# Fitting an antibody to ribosomal protein eL38

A lone histidine sits in a loop near the C-terminus of our target, large ribosomal subunit protein eL38 from Theileria parva. What does an antibody Fv need to bind this protein?

Target sequence: MPKELKELKDYLSVLKRPDARSVVVYKKKSKGGLLSTKFKVRCSRYLYTFSVPNQVKAAKVEATIPSHLEKKVITNKKN

Starting design: VH: EVQLVQSGAEVKKPGESLKISCKGSGYDFGFYEIGWVRQMPGKGLEWMGIIILALSLIRYSPSFQGQVTISADKSITTAYLQWSSLKASDTAMYYCARQDKDHGLDYWGQGTLVTVSS VL: DIVMTQTPLSSPVTLGQPASISCRSSQSLLDLDGTTSLSWLQQRPGQPPRLLIYDVSNLFSGVPDRFSGSGAGTDFTLKISRVEAEDVGVYYCMQHLGGRVTFGGGTKVEIK

Structure prediction before any mutation:
Amino acid sequence: MPKELKELKDYLSVLKRPDARSVVVYKKKSKGGLLSTKFKVRCSRYLYTFSVPNQVKAAKVEATIPSHLEKKVITNKKN
Amino acid sequence: EVQLVQSGAEVKKPGESLKISCKGSGYDFGFYEIGWVRQMPGKGLEWMGIIILALSLIRYSPSFQGQVTISADKSITTAYLQWSSLKASDTAMYYCARQDKDHGLDYWGQGTLVTVSS
Amino acid sequence: DIVMTQTPLSSPVTLGQPASISCRSSQSLLDLDGTTSLSWLQQRPGQPPRLLIYDVSNLFSGVPDRFSGSGAGTDFTLKISRVEAEDVGVYYCMQHLGGRVTFGGGTKVEIK
């Protein structure tokens, strides 16, 4: 079941969980050309989503994904 | 302009404690990882462990678990490697390096030579 | 632990000639995202290591293109197309799969 995370500290707390398995970095271009990024953290029970609309902040958030977790980057050109 | 600057060389006696430092600059220190590497005189490289600064998590190589303590103070962008009781066999060069999922150990400090002798 | 085996132990080379270094891992270094967690380091005499190549074949920033990497799975090669005096030192392969790191034993490149 998806869960929305509102703050960076909540996202970092989820990444720290022993049951965190992977992060999918989903990048989508909006109609205005702005790039929005969602960080989807897979845990045992829930898929947690942290949405970061600012590109500069999103790049910093992406750097927080630890080297022991599986990371996948998906870029959506349309829609 | 990523830099890791380590504390100076140390000459110690067996049984003494020691804490060496690694100061990062030129990047957002708290968002990255720092690994520690030992190089014994005339020998190769040995990974000791990692601190994941964003998560405040520490992982040790099995060979070094219980032998050293890895820590950090993010407010002064500094990582630490610490011994409670040095042995002569701890004589080595110790490096810190930034650890990255894509690169591995990509930026290295200059090293801290630790000499432990009676 | 993933064991990294490096050959040769020493590679004396005439200036301007090529050098080739082999590295074998005890298990595949292929990650699920299709990348391979193998890098190459150079340690010049009296200096810290520096990163040369990551993901088998990608040159790190500031590394001259006379360095190249190749391989897949468990077998990897570093090549220097024309050895220069500044290339003297010890070269290490490094695996970092799953965030744990192990190194090859090193290969000393020297001018004969």

All structures and binding effects here are computed, not measured. Antibody residues are marked HC (heavy chain) or LC (light chain), unmarked residues are the target's, and numbering is sequential along each chain. Each mutant is built on and compared with the baseline, the best design so far.

## 1. HC Glu33→Ser/Lys101→Gln

These mutations remove charges from CDR-H1 and CDR-H3. The starting design cannot be placed reliably on the target, so its contacts are unknown. Does binding get worse or better?

Result: Worse, the prediction says. The mutant's placement is also uncertain, so no contact explains why.

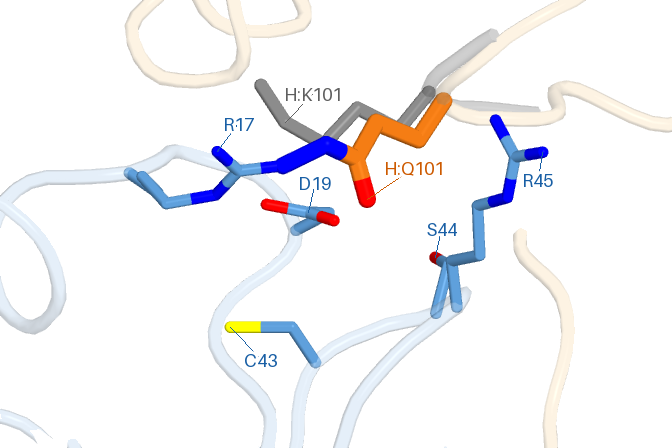
HC Lys101→Gln, with the old binder laid onto the new pose, shows the old side chain in gray, the new in orange, and target Arg17, Asp19, Cys43, Ser44 and Arg45 in blue. Each close-up shows one of several predicted models, with close polar atoms joined by dashes; the text goes by what most predictions agree on, which may be fewer bonds.

## 2. LC Gly99→Ser

A CDR-L3 glycine with no known partners gains a small polar side chain. Does that leave binding better or worse than the baseline?

Result: Worse, as modelled. There is still no dependable structure to interpret.

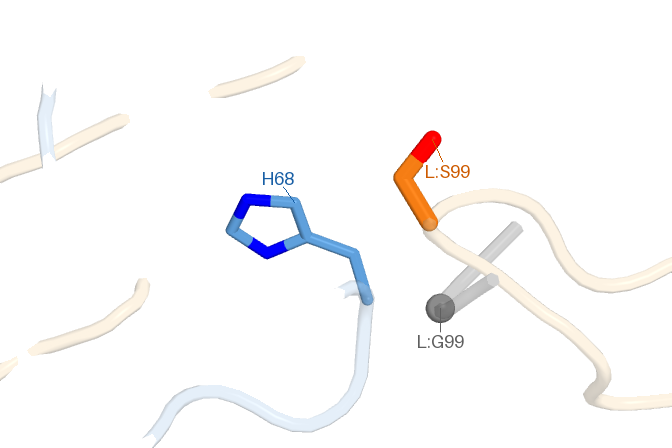
LC Gly99→Ser is shown with target His68, the old binder overlaid on the new pose.

## 3. HC Leu55→Glu

An acid replaces a CDR-H2 leucine whose contacts are likewise unknown. Does the antibody bind more or less avidly?

Result: Less avidly, by prediction. The pose remains unresolved, and the starting design stays our baseline.

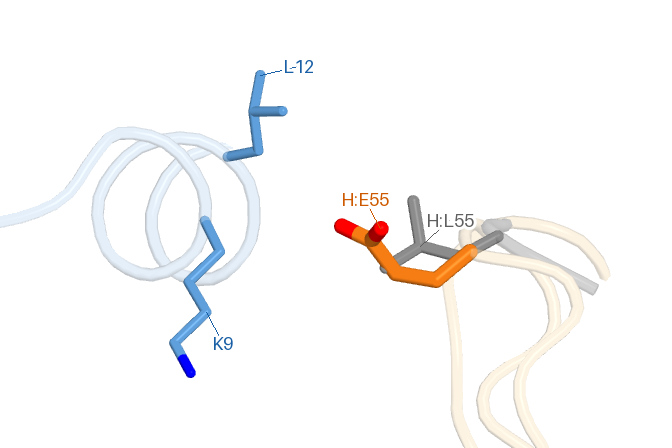
HC Leu55→Glu is shown with target Lys9 and Leu12, the old binder overlaid on the new pose.

## 4. HC Ala54→Ile

Next door in CDR-H2, an alanine with no established contacts becomes larger and branched. Would dropping this mutant mean missing a better binder?

Result: Yes, predicted binding is far better, and this becomes the baseline. The complex now has a credible pose, with HC Ile54 against Leu12 on a target helix. The added hydrophobic surface plausibly anchors CDR-H2.

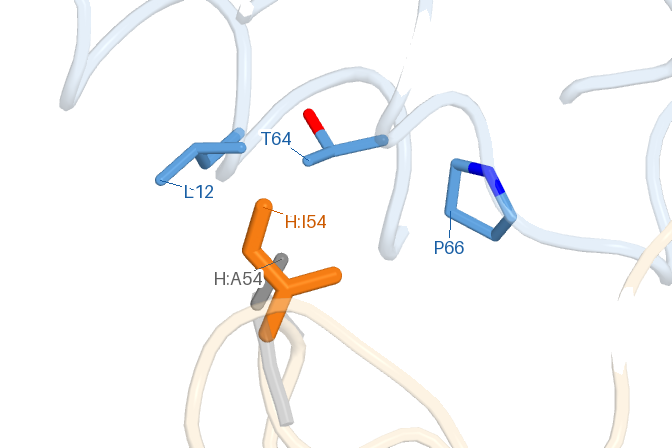
HC Ala54→Ile is shown with target Leu12, Thr64 and Pro66.

## 5. HC Leu55→Phe

In this baseline, HC Leu55 nestles against Leu12, Leu15 and Pro66, and its backbone hydrogen-bonds to Lys16. Is phenylalanine a neutral change?

Result: No, it is predicted to be highly detrimental. The reliable pose disappears. Perhaps a rigid ring cannot fit where leucine does, although both are hydrophobic.

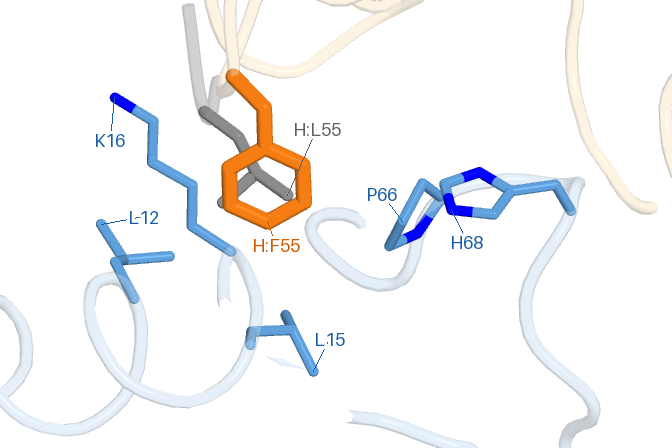
HC Leu55→Phe is shown with target Leu12, Leu15, Lys16, Pro66 and His68.

## 6. HC Leu57→Tyr

HC Leu57, also in CDR-H2, only grazes the loop histidine, His68. Would you expect tyrosine to destabilise the complex?

Result: Yes, the modelled complex is greatly destabilised. Tyrosine rests against His68, but the HC Leu55 backbone loses its hydrogen bond to Lys16. The ring may make its contact by displacing its neighbours.

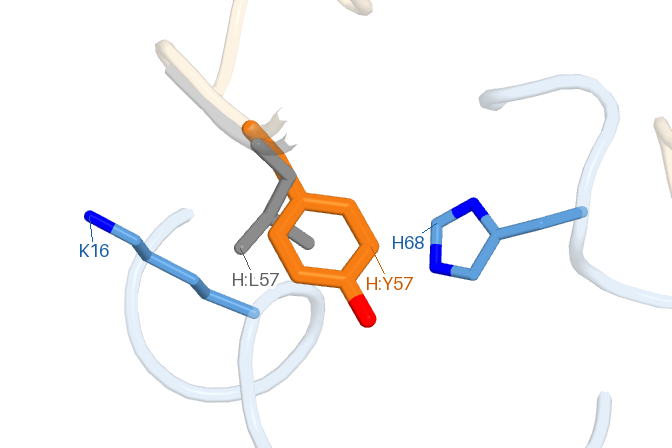
HC Leu57→Tyr is shown with target Lys16 and His68.

## 7. HC Lys101→Arg

In CDR-H3, HC Lys101 lies against Ser67, Glu70 and Lys71 and hydrogen-bonds to the Leu69 backbone. Can you tell whether arginine makes binding worse or better?

Result: Better, as computed, and arginine joins the baseline. It hydrogen-bonds to the backbones of Ile65, Pro66 and Leu69 while still touching Ser67 and Lys71, and HC Leu57 settles against His68. Both side chains are positive, so the likely advantage is arginine's broad guanidinium group, which can bridge the loop's carbonyls.

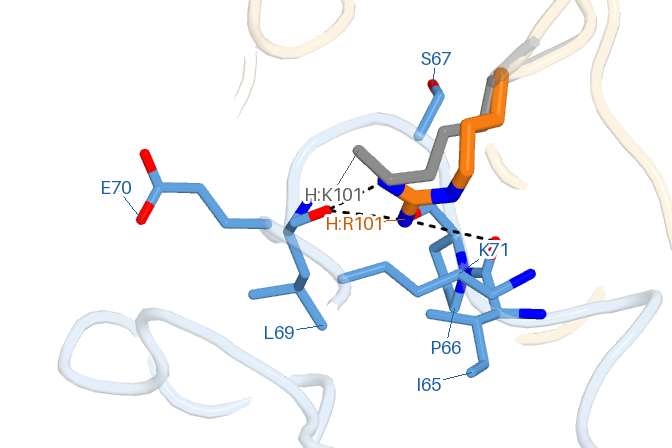
HC Lys101→Arg is shown with target Ile65, Pro66, Ser67, Leu69, Glu70 and Lys71.

## 8. LC Leu32→Lys

LC Leu32, in CDR-L1, leans on Glu70 and Lys72 in a target strand. Does lysine leave binding better or worse?

Result: Neither; predicted binding is about equal, and the baseline stands. Lysine touches Glu70 without forming a salt bridge and loses Lys72, while HC Leu57 slips off His68. A nearby opposite charge apparently guarantees no gain.

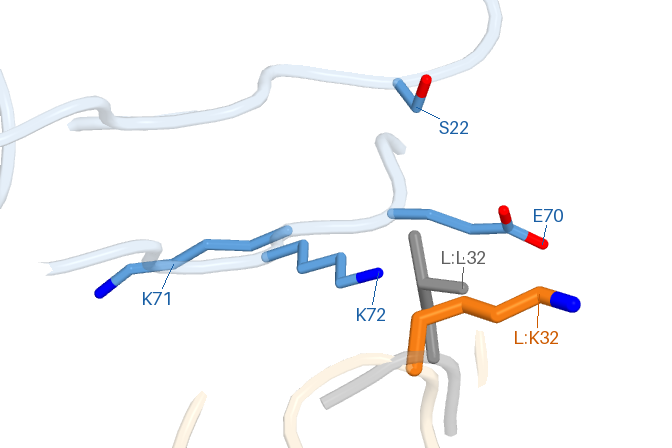
LC Leu32→Lys is shown with target Ser22, Glu70, Lys71 and Lys72.

## 9. HC Ile54→Thr/Arg59→Ile

Within CDR-H2, HC Ile54 contacts Leu12 and HC Arg59 contacts His68. After both mutations, does the antibody bind more or less avidly?

Result: Far less avidly, the prediction suggests. Threonine only brushes Leu12 and Pro66, while HC Ile59 still meets His68. Elsewhere, HC Tyr32 loses Thr64 and LC Leu32 loses Lys72. A weakened hydrophobic anchor would agree with mutant 4, but we cannot separate the two mutations.

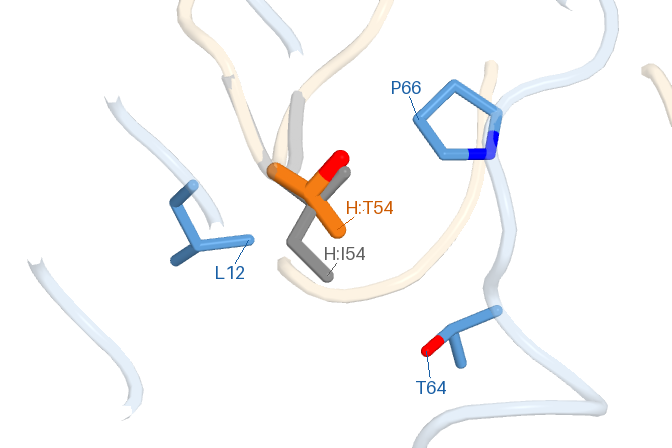
HC Ile54→Thr is shown with target Leu12, Thr64 and Pro66.

## 10. HC Leu57→Gln/LC Asp33→Asn

HC Leu57 now sits against His68, while LC Asp33 in CDR-L1 scarcely reaches Lys71. Both become amides. Would skipping this pair cost us a better binder?

Result: Yes, it is predicted to bind better, and both mutations enter the baseline. HC Gln57 lies along Lys16 and hydrogen-bonds to its backbone, and LC Asn33 bonds to the Val73 backbone. Meanwhile, HC Leu55 loses its bond to Lys16, LC Leu32 loses Lys72, and HC Arg101 comes near the like-charged Lys71. The new bonds may outweigh these costs, though neither mutation earns the credit alone.

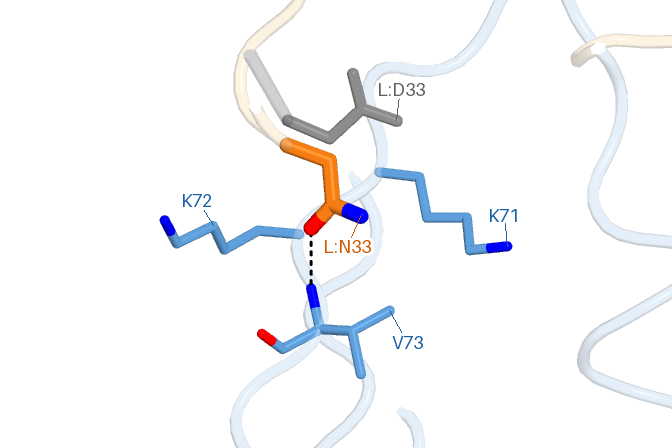
LC Asp33→Asn is shown with target Lys71, Lys72 and Val73.

## 11. HC Gln57→Trp/Arg59→Trp

HC Gln57 holds the Lys16 backbone, and HC Arg59 adjoins His68. Is tryptophan at both positions neutral for binding?

Result: No, the computed effect is severely detrimental. Both rings touch His68, and HC Trp57 meets Lys16 without the hydrogen bond. HC Ile52 loses Pro66 and His68, and HC Leu55 loses Leu15. Crowding in CDR-H2 probably outweighs new CDR-H3 contacts, including a salt bridge from HC Asp102 to Lys71.

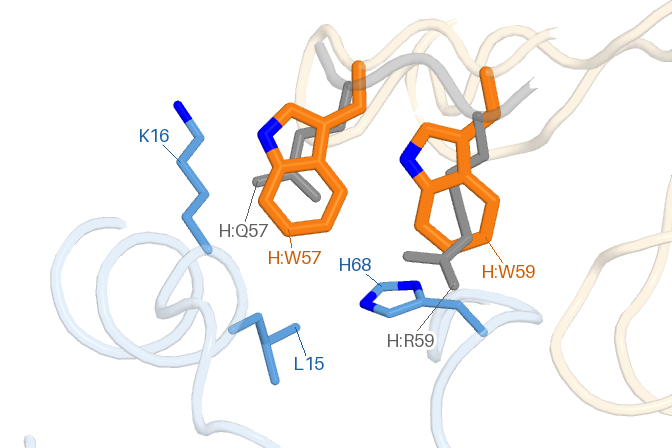
HC Gln57→Trp/Arg59→Trp is shown with target Leu15, Lys16 and His68.

## 12. HC Arg101→Ile

HC Arg101 bonds to the backbones of Ile65, Pro66 and Leu69, close to the positive Lys71. Would you expect isoleucine to destabilise the complex?

Result: Yes, predicted stability falls sharply. Isoleucine still touches Ser67 and Lys71, but its side chain cannot donate hydrogen bonds. HC Gln57 also loses its bond to Lys16, and LC Asn33 switches from Val73 to Lys71. HC Asp102 gains a salt bridge with Lys71, which seems a poor substitute for gripping the loop's backbone.

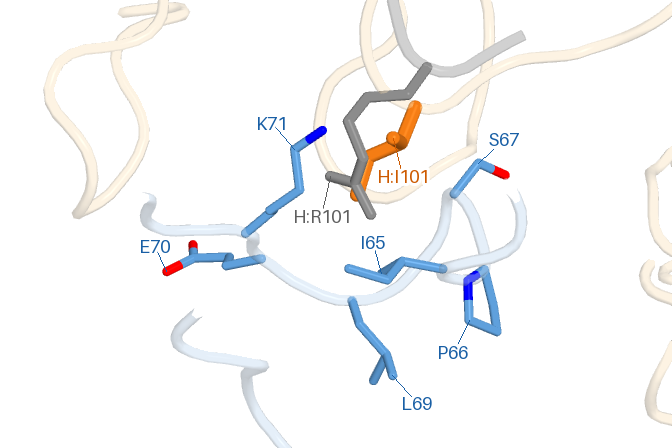
HC Arg101→Ile is shown with target Ile65, Pro66, Ser67, Leu69, Glu70 and Lys71.

## 13. HC Asp28→Tyr/Glu33→Ala

In CDR-H1, HC Asp28 forms a salt bridge with Lys60, and HC Glu33 hydrogen-bonds to the side chain and backbone of Ser67. Does binding get worse or better with this mutant?

Result: Far worse, as modelled. Neither replacement keeps a stable contact, and packing by other residues on Lys60, Thr64 and Leu12 is lost. The acids probably help position the heavy chain, although their separate contributions are unknown.

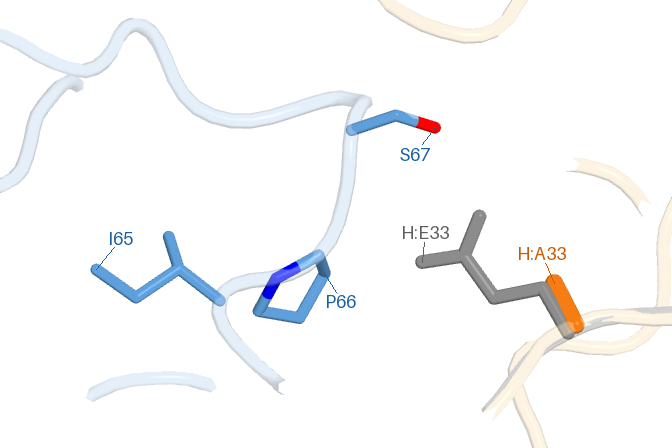
HC Glu33→Ala is shown with target Ile65, Pro66 and Ser67.

## 14. HC Phe31→Thr

HC Phe31, in CDR-H1, spans Lys60 and Thr64 on a target helix. Does threonine leave binding better or worse than the baseline?

Result: Slightly worse, by prediction. Threonine reaches only Thr64, HC Asp28 loses its salt bridge, and HC Tyr32 leaves Thr64. The ring may help hold Lys60 in place for its acidic partner.

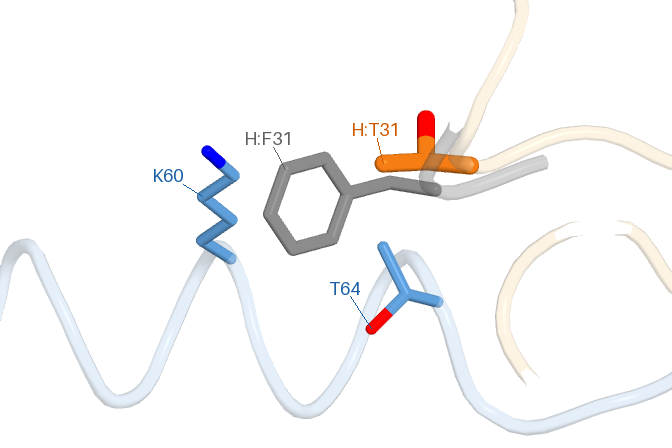
HC Phe31→Thr is shown with target Lys60 and Thr64.

## 15. LC Gly98→Arg

LC Gly98, in CDR-L3, makes only glancing contact with Ser67 and His68. With arginine here, does the antibody bind more or less avidly?

Result: Slightly more avidly, as computed, and the mutation is kept. Arginine lies against Glu70 and forms a salt bridge with it. LC Leu32 gains a hydrogen bond from its backbone to Glu70 and recovers Lys72. The charge pair may steady the light chain against this strand.

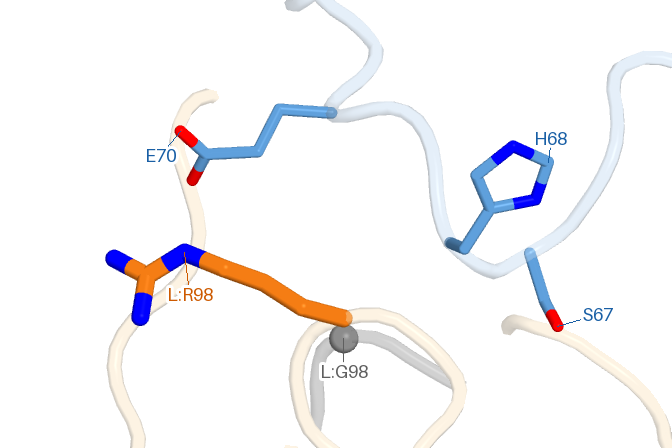
LC Gly98→Arg is shown with target Ser67, His68 and Glu70.

## What does this target want?

Mutant 15 is the best design overall, carrying HC Ala54→Ile/Leu57→Gln/Lys101→Arg and LC Asp33→Asn/Gly98→Arg. Its interface is confidently modelled, and its predicted binding is far better than the starting design's.

Final design: VH: EVQLVQSGAEVKKPGESLKISCKGSGYDFGFYEIGWVRQMPGKGLEWMGIIILILSQIRYSPSFQGQVTISADKSITTAYLQWSSLKASDTAMYYCARQDRDHGLDYWGQGTLVTVSS VL: DIVMTQTPLSSPVTLGQPASISCRSSQSLLDLNGTTSLSWLQQRPGQPPRLLIYDVSNLFSGVPDRFSGSGAGTDFTLKISRVEAEDVGVYYCMQHLRGRVTFGGGTKVEIK

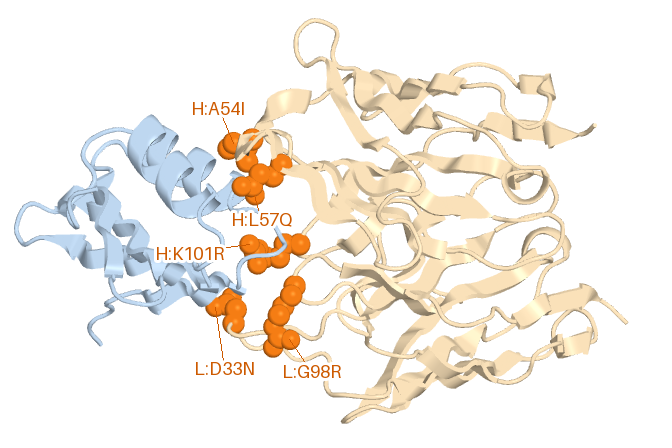
The final complex shows the target in pale blue and the binder in pale orange, with side chains that differ from the start as orange spheres.

The predictions favor branched hydrophobic side chains, HC Ile54 and HC Leu55, on the patch around Leu12. Along the loop from Ile65 to Leu69, they favor HC Arg101 donating hydrogen bonds to the backbone, with HC Glu33 holding Ser67, and HC Ile52 and HC Arg59 against His68. The amides HC Gln57 and LC Asn33, supported only as a pair, also bond to target backbone.

At the edges, the predictions modestly favor LC Arg98 opposite Glu70, and HC Phe31 beside the salt bridge from HC Asp28 to Lys60. They argue against aromatic bulk at HC positions 55 and 57, a smaller side chain at HC position 54, isoleucine at HC position 101, and removing both CDR-H1 acids together.